The target, the flagellar protein FliJ from Bacillales: MVQYTYRFDNILSVREQEKQQTEAAYKEAVRSFEEIATTLYELLKKKEDLITYQNDRLAVGATIDEIHHFSTFITTLERTIAEVQQKVVQARTKMNYHEQKLLEKNLEIRKFEKMREKDLAIFKAEQDKVEMLYLDELSSLMYYKKEFR

The starting design, a 71-residue minibinder: MIEELEELAQSDSDAVRVMAKQMLELIRQGGSLRSLLTLLTVFIKREKNPEHKSAIREAAEEVEERIEREQ

The site lay on two helical stretches of FliJ, from Tyr26 to Glu48 and from Gln85 to Glu99. There, Phe33, Ala37, Leu40, Tyr41 and Leu44 offered a largely nonpolar surface, accompanied by charged residues such as Lys45, Lys47, Glu48, Arg92 and Glu99. The binder met this site with helices 2 and 3 and their neighboring loops.

All structures and binding outcomes here were computed, not measured. Each round made one or two swaps in the parent, meaning the best binder so far, and only a predicted improvement replaced it.

Round 1 tried Ser35Ile/Glu47Trp. Ser35, in helix 3, touched target Met95 and hydrogen-bonded to Asn96 and Glu99, while the binder's loop residue Glu47 bonded to target Tyr41 and Lys45. The computed call was that binding went down. The variant had no reliable pose. Losing polar bonds may have hurt, but neither swap could be singled out.

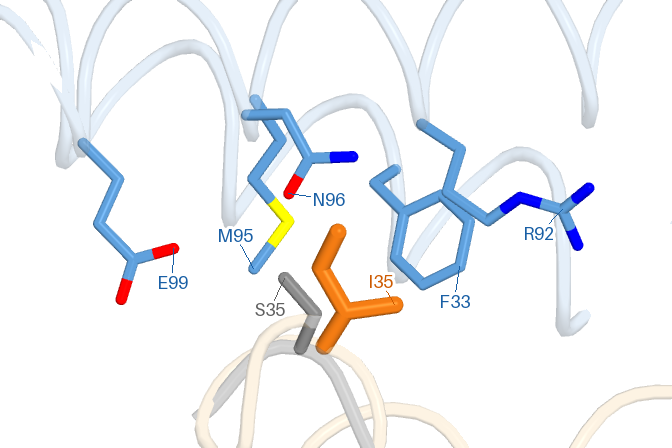
Ser35Ile, with the old side chain gray, the new one orange, and target residues including Met95, Asn96 and Glu99 blue. Dashes in these pictures mark polar contacts in a single prediction; the description keeps to bonds found in a majority of the models.

Round 2 made Gln22Arg in helix 2, where the glutamine hydrogen-bonded to target Arg92. The swap seemed to leave predicted affinity lower. The new contacts were uncertain, though one arginine would plausibly repel the other.

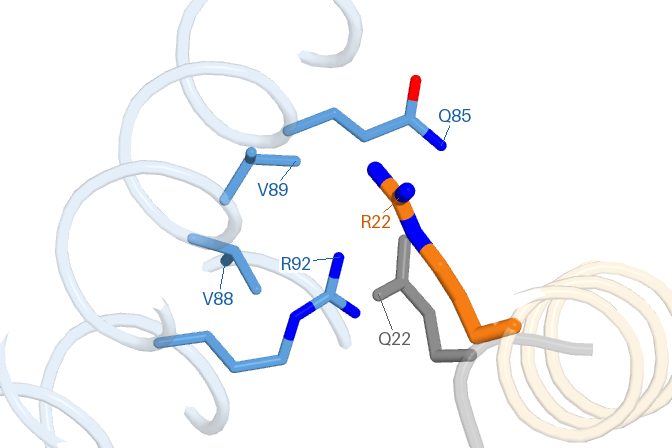
Gln22Arg with target Gln85, Val88, Val89 and Arg92.

Round 3 made Leu39Phe in helix 3, where the leucine rested against target Phe33. With this swap introduced, we saw tighter predicted binding. The new ring kept that contact, and binder Met19 gained one with target Leu40. A larger, aromatic side chain probably filled this nonpolar patch better. The variant became the parent.

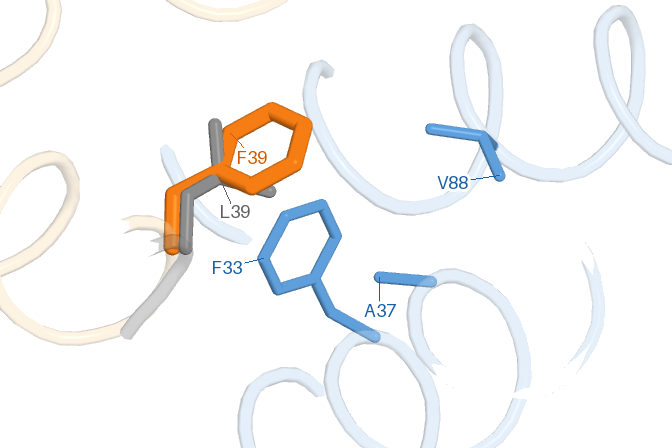
Leu39Phe with target Phe33, Ala37 and Val88.

Round 4 tried Ala15Tyr/Thr38Met. Ala15, in helix 2, nestled among target Tyr41, Leu44 and Lys45, its backbone bonded to Glu48. Thr38, in helix 3, touched target Phe33 and Glu34. The variant showed greatly reduced predicted binding and could not be placed with confidence. Tyrosine may have overfilled the alanine's space, although the methionine could also have contributed.

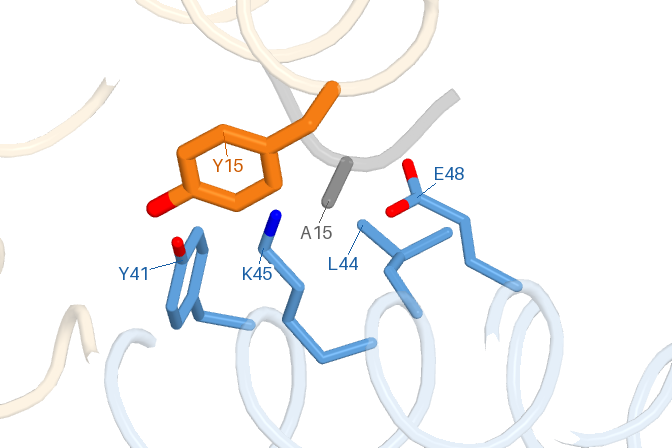
Ala15Tyr laid onto the parent's pose, with target Tyr41, Leu44, Lys45 and Glu48.

In round 5 it was Phe43Asp that was evaluated, replacing a helix 3 ring that leaned on target Tyr41. The result was predicted to be a far looser binder than the parent. No dependable pose emerged, but a short, charged side chain was presumably a poor substitute for nonpolar packing.

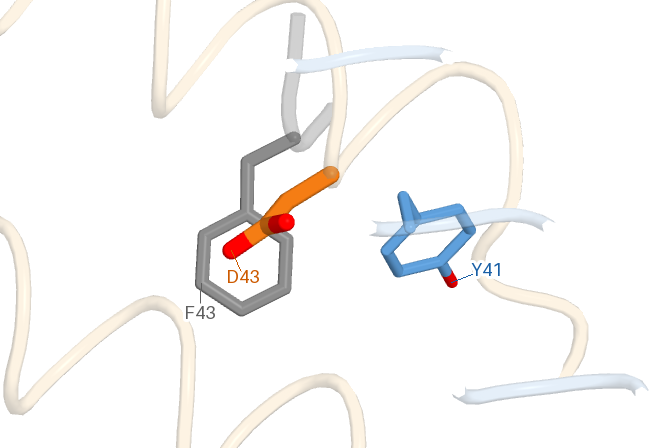
Phe43Asp with target Tyr41.

Round 6 made Ser32Arg, at a loop serine that hydrogen-bonded to target Glu99. Here the prediction was that binding fell. Arginine touched Glu99 without forming a hydrogen bond or salt bridge. Opposite charges need suitable geometry to pair, and the short serine apparently fitted better.

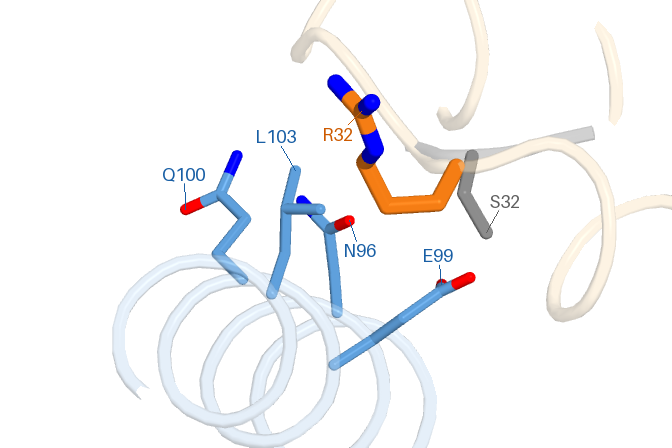
Ser32Arg with target Asn96, Glu99, Gln100 and Leu103.

Round 7 made Glu47Phe. The loop glutamate lay against target Tyr41, hydrogen-bonded to it, and formed a salt bridge with target Lys45. The swap appeared to leave computed affinity much lower. Phenylalanine kept only the packing, suggesting that the polar bonds gave this position its value.

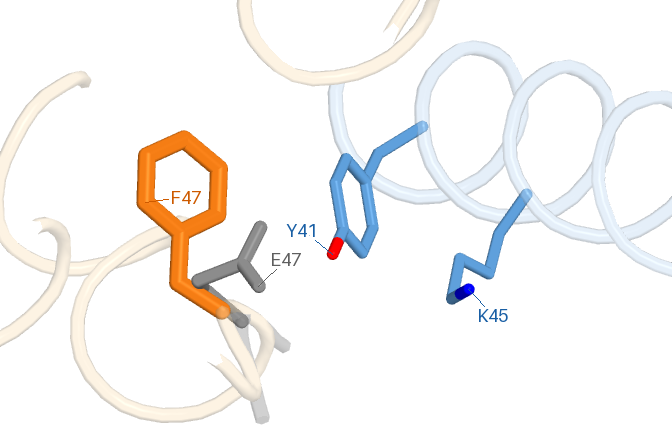
Glu47Phe with target Tyr41 and Lys45.

Round 8 made Asp14Ala at the start of helix 2. The aspartate formed a salt bridge with target Lys47, and its backbone bonded to target Glu48. Once alanine was introduced, modelled binding was far looser. Only the backbone bond remained. The acid may have mattered both for attracting the lysine and for stabilizing the helix's first turn.

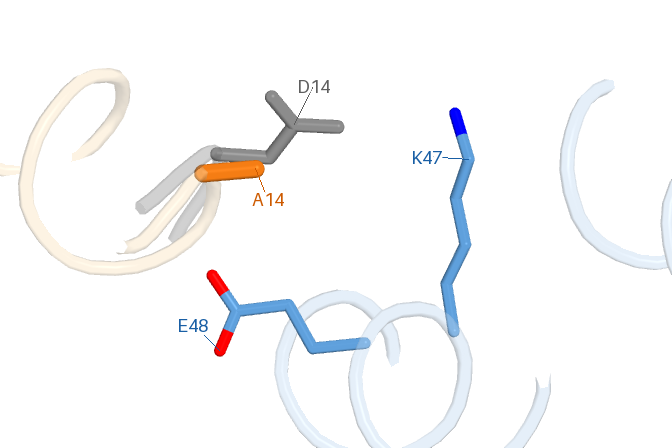
Asp14Ala with target Lys47 and Glu48.

Round 9 made Ile56Trp in helix 4, where the isoleucine had no consistent target contact. The variant showed improved predicted binding and became the parent. Tryptophan both packed against target Tyr41 and hydrogen-bonded to it, probably thanks to its reach and its ring NH. Binder Ser35, Phe39 and His52 gained contacts with target Tyr26, Ala37 and Lys45, respectively. These gains apparently outweighed losing the salt bridge from binder Asp14 and some packing by binder Thr38 and Val42.

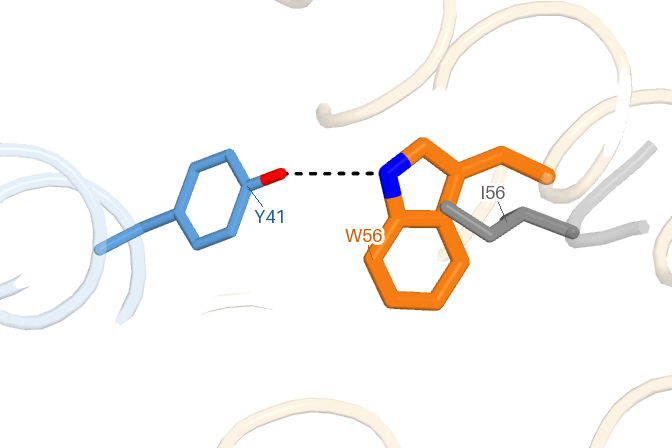
Ile56Trp with target Tyr41.

In round 10 it was Arg46Gln that was tested, at a helix 3 arginine that touched target Thr38 and formed a salt bridge with target Glu42. The result was expected to bind about as tightly as the parent, which was retained. Glutamine only grazed target Thr38, Tyr41 and Glu42, so the bridge seemed to add little.

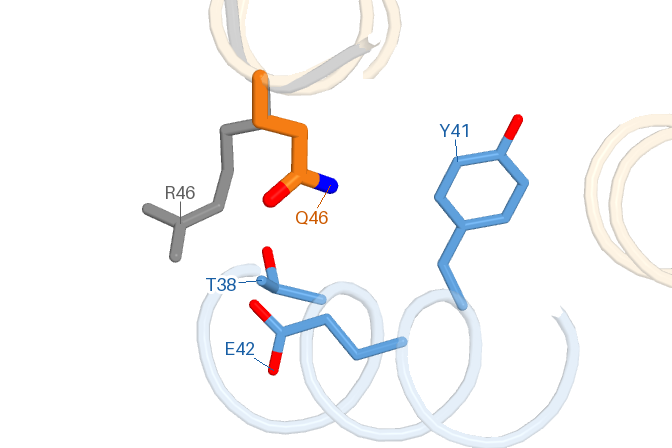
Arg46Gln with target Thr38, Tyr41 and Glu42.

Round 11 made Glu47Gln, at the loop glutamate that engaged target Tyr41 and Lys45. The call was a drop in predicted binding. Glutamine kept the Tyr41 contacts but lost the salt bridge. Binder His52 switched its hydrogen bond from target Lys45 to Tyr41, and binder Arg46 and Trp56 lost their polar bonds to the target. Since glutamine has nearly the shape of glutamate, the missing charge was the likely cause.

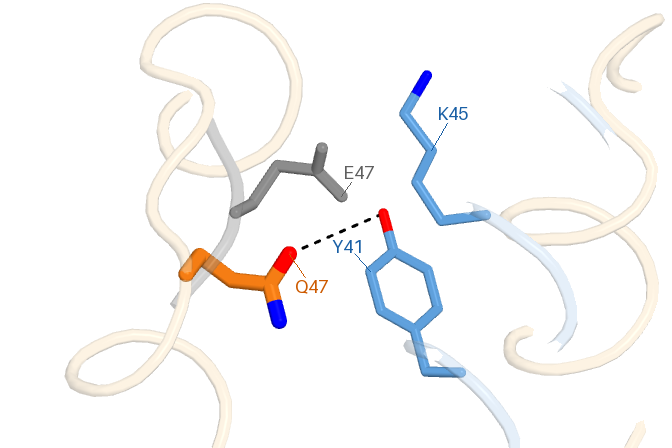
Glu47Gln with target Tyr41 and Lys45.

Round 12 tried Gln29Glu/Thr41Asp. Gln29, in helix 2, hydrogen-bonded to target Arg92, while Thr41, in helix 3, had no lasting target contact. The pair seemed to leave predicted affinity about where it was, and was not kept. Glu29 formed a salt bridge with Arg92, and Asp41 remained uninvolved. The bridge perhaps offered little beyond the hydrogen bond it replaced.

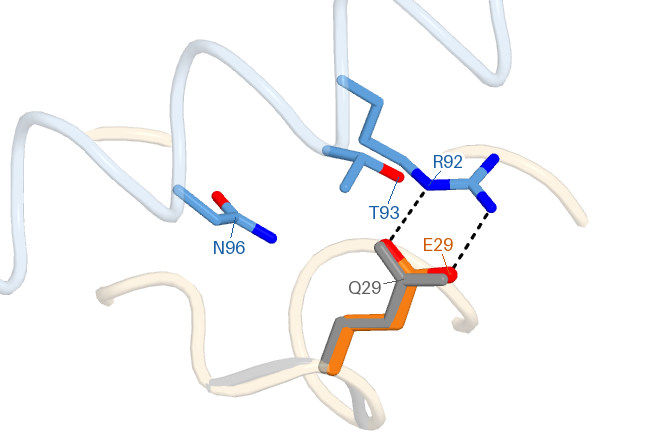
Gln29Glu with target Arg92, Thr93 and Asn96.

Round 13 tried Ser35His/Thr38Lys in helix 3. The serine hydrogen-bonded to target Tyr26 and Glu99, and the threonine touched target Glu34. Introducing both swaps gave looser predicted binding. Histidine touched both of serine's partners but bonded only to Tyr26. Lysine added a salt bridge to Glu34, while binder Val42 lost touch with that residue. The lost contacts may have outweighed the bridge, though neither swap was tested alone.

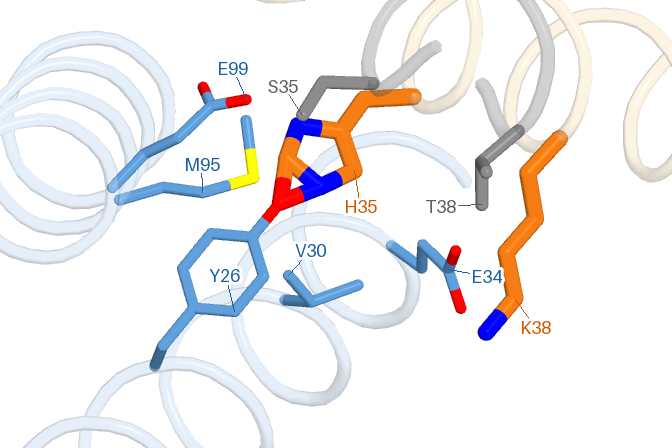
Ser35His/Thr38Lys with target Tyr26, Glu34 and Glu99.

Round 14 tried Ala15Asp/Gln29Val in helix 2. The alanine sat among target Tyr41, Leu44, Lys45 and Glu48, and the glutamine bonded to target Arg92. The variant showed sharply reduced computed binding, with no trustworthy pose. Burying an acid near Glu48 could explain this, but valine's inability to keep the Arg92 bond may also have counted.

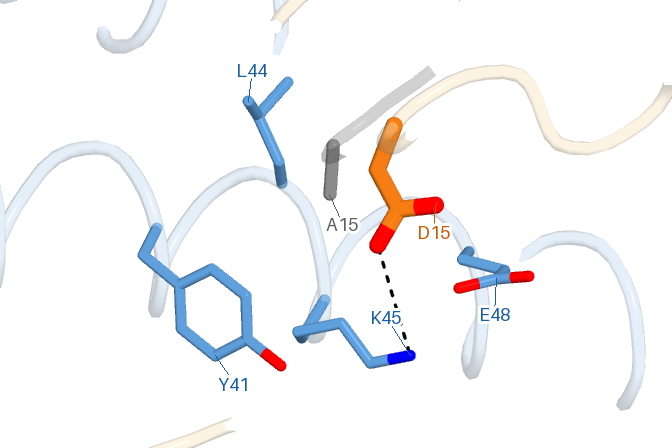
Ala15Asp with target Tyr41, Leu44, Lys45 and Glu48.

In round 15 it was Asp14Glu/Phe43Ile that was evaluated. Binder Asp14 by then had only its backbone bond to target Glu48, and binder Phe43 rested on target Ala37 and Tyr41. The result was a tighter predicted binder, and both swaps were carried forward. Glu14 kept the backbone bond, restored the salt bridge to target Lys47, and lay against that lysine and Leu44. Ile43 still met Tyr41. Binder Val42 gained contact with target Thr38, while binder Ser35 and Phe39 lost target Tyr26 and Ala37, respectively. Glutamate's extra reach plausibly helped, but the gain belonged to the pair.

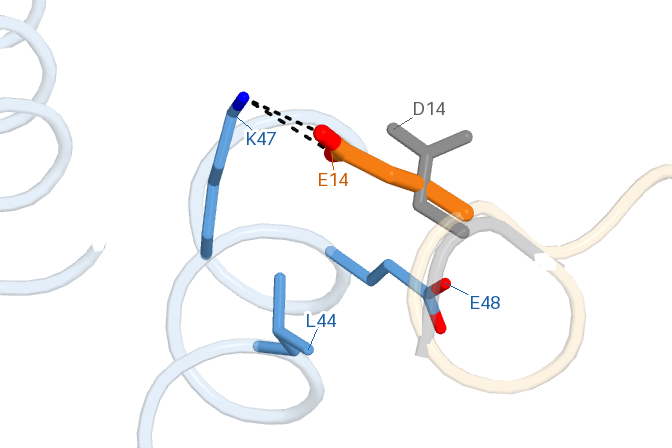
Asp14Glu with target Leu44, Lys47 and Glu48.

Round 16 made Arg46Gln in this parent, whose arginine still touched target Thr38 and paired with Glu42. The computed call was that binding stayed roughly flat, so the parent stood. Glutamine settled against target Thr38 and Tyr41, and the salt bridge again looked dispensable.

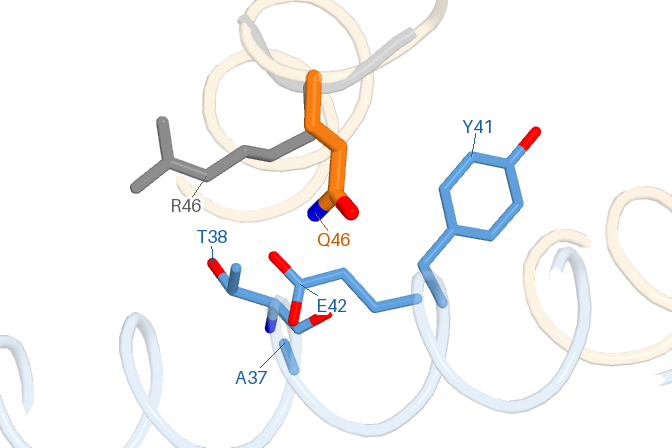
Arg46Gln with target Ala37, Thr38, Tyr41 and Glu42.

Round 17 made Arg46Tyr, replacing the same arginine beside target Thr38 and Glu42. The swap appeared to leave modelled affinity about unchanged, and was not kept. Tyrosine held only the Thr38 contact. Binder Met19 gained contact with target Ala37, and binder Val42 lost target Thr38. The position seemed tolerant of quite different side chains.

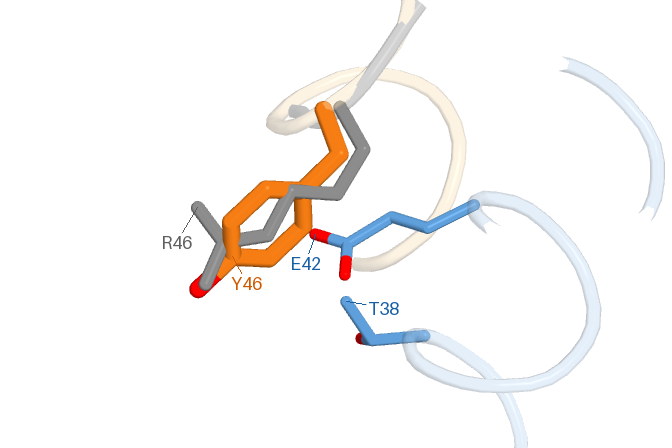
Arg46Tyr with target Thr38 and Glu42.

The best design overall was the round 15 variant, which carried Asp14Glu/Leu39Phe/Phe43Ile/Ile56Trp. It was predicted to bind far better than the start, with a confidently modelled interface.

Its sequence: MIEELEELAQSDSEAVRVMAKQMLELIRQGGSLRSLLTFLTVIIKREKNPEHKSAWREAAEEVEERIEREQ

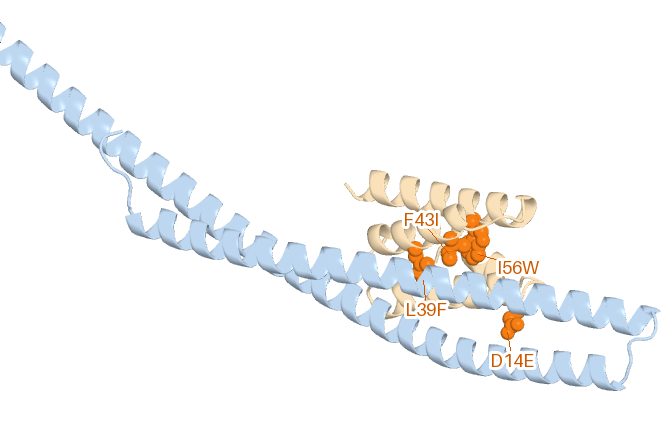
The final complex, with the target pale blue, the binder pale orange, and side chains that differ from the start as orange spheres.

Against FliJ, the predictions favored nonpolar packing around target Phe33, Tyr41 and Leu44. On the binder, that meant phenylalanine at 39, a hydrophobic residue at 43 and tryptophan at 56, with Ala15, Val18 and Met19 completing the surface. They also favored acids at binder positions 14 and 47, facing target Lys47 and Lys45. Small hydrogen-bonding residues at 32 and 35 suited target Glu99, and a neutral glutamine at 22 suited target Arg92. Binder position 46 accepted arginine, glutamine or tyrosine about equally.

The predictions disfavored removing either acid, putting aspartate at 43, or placing arginine at 22 or 32. Bulk or charge at 15 and larger residues at 35 also looked best avoided, although that evidence came only from paired swaps.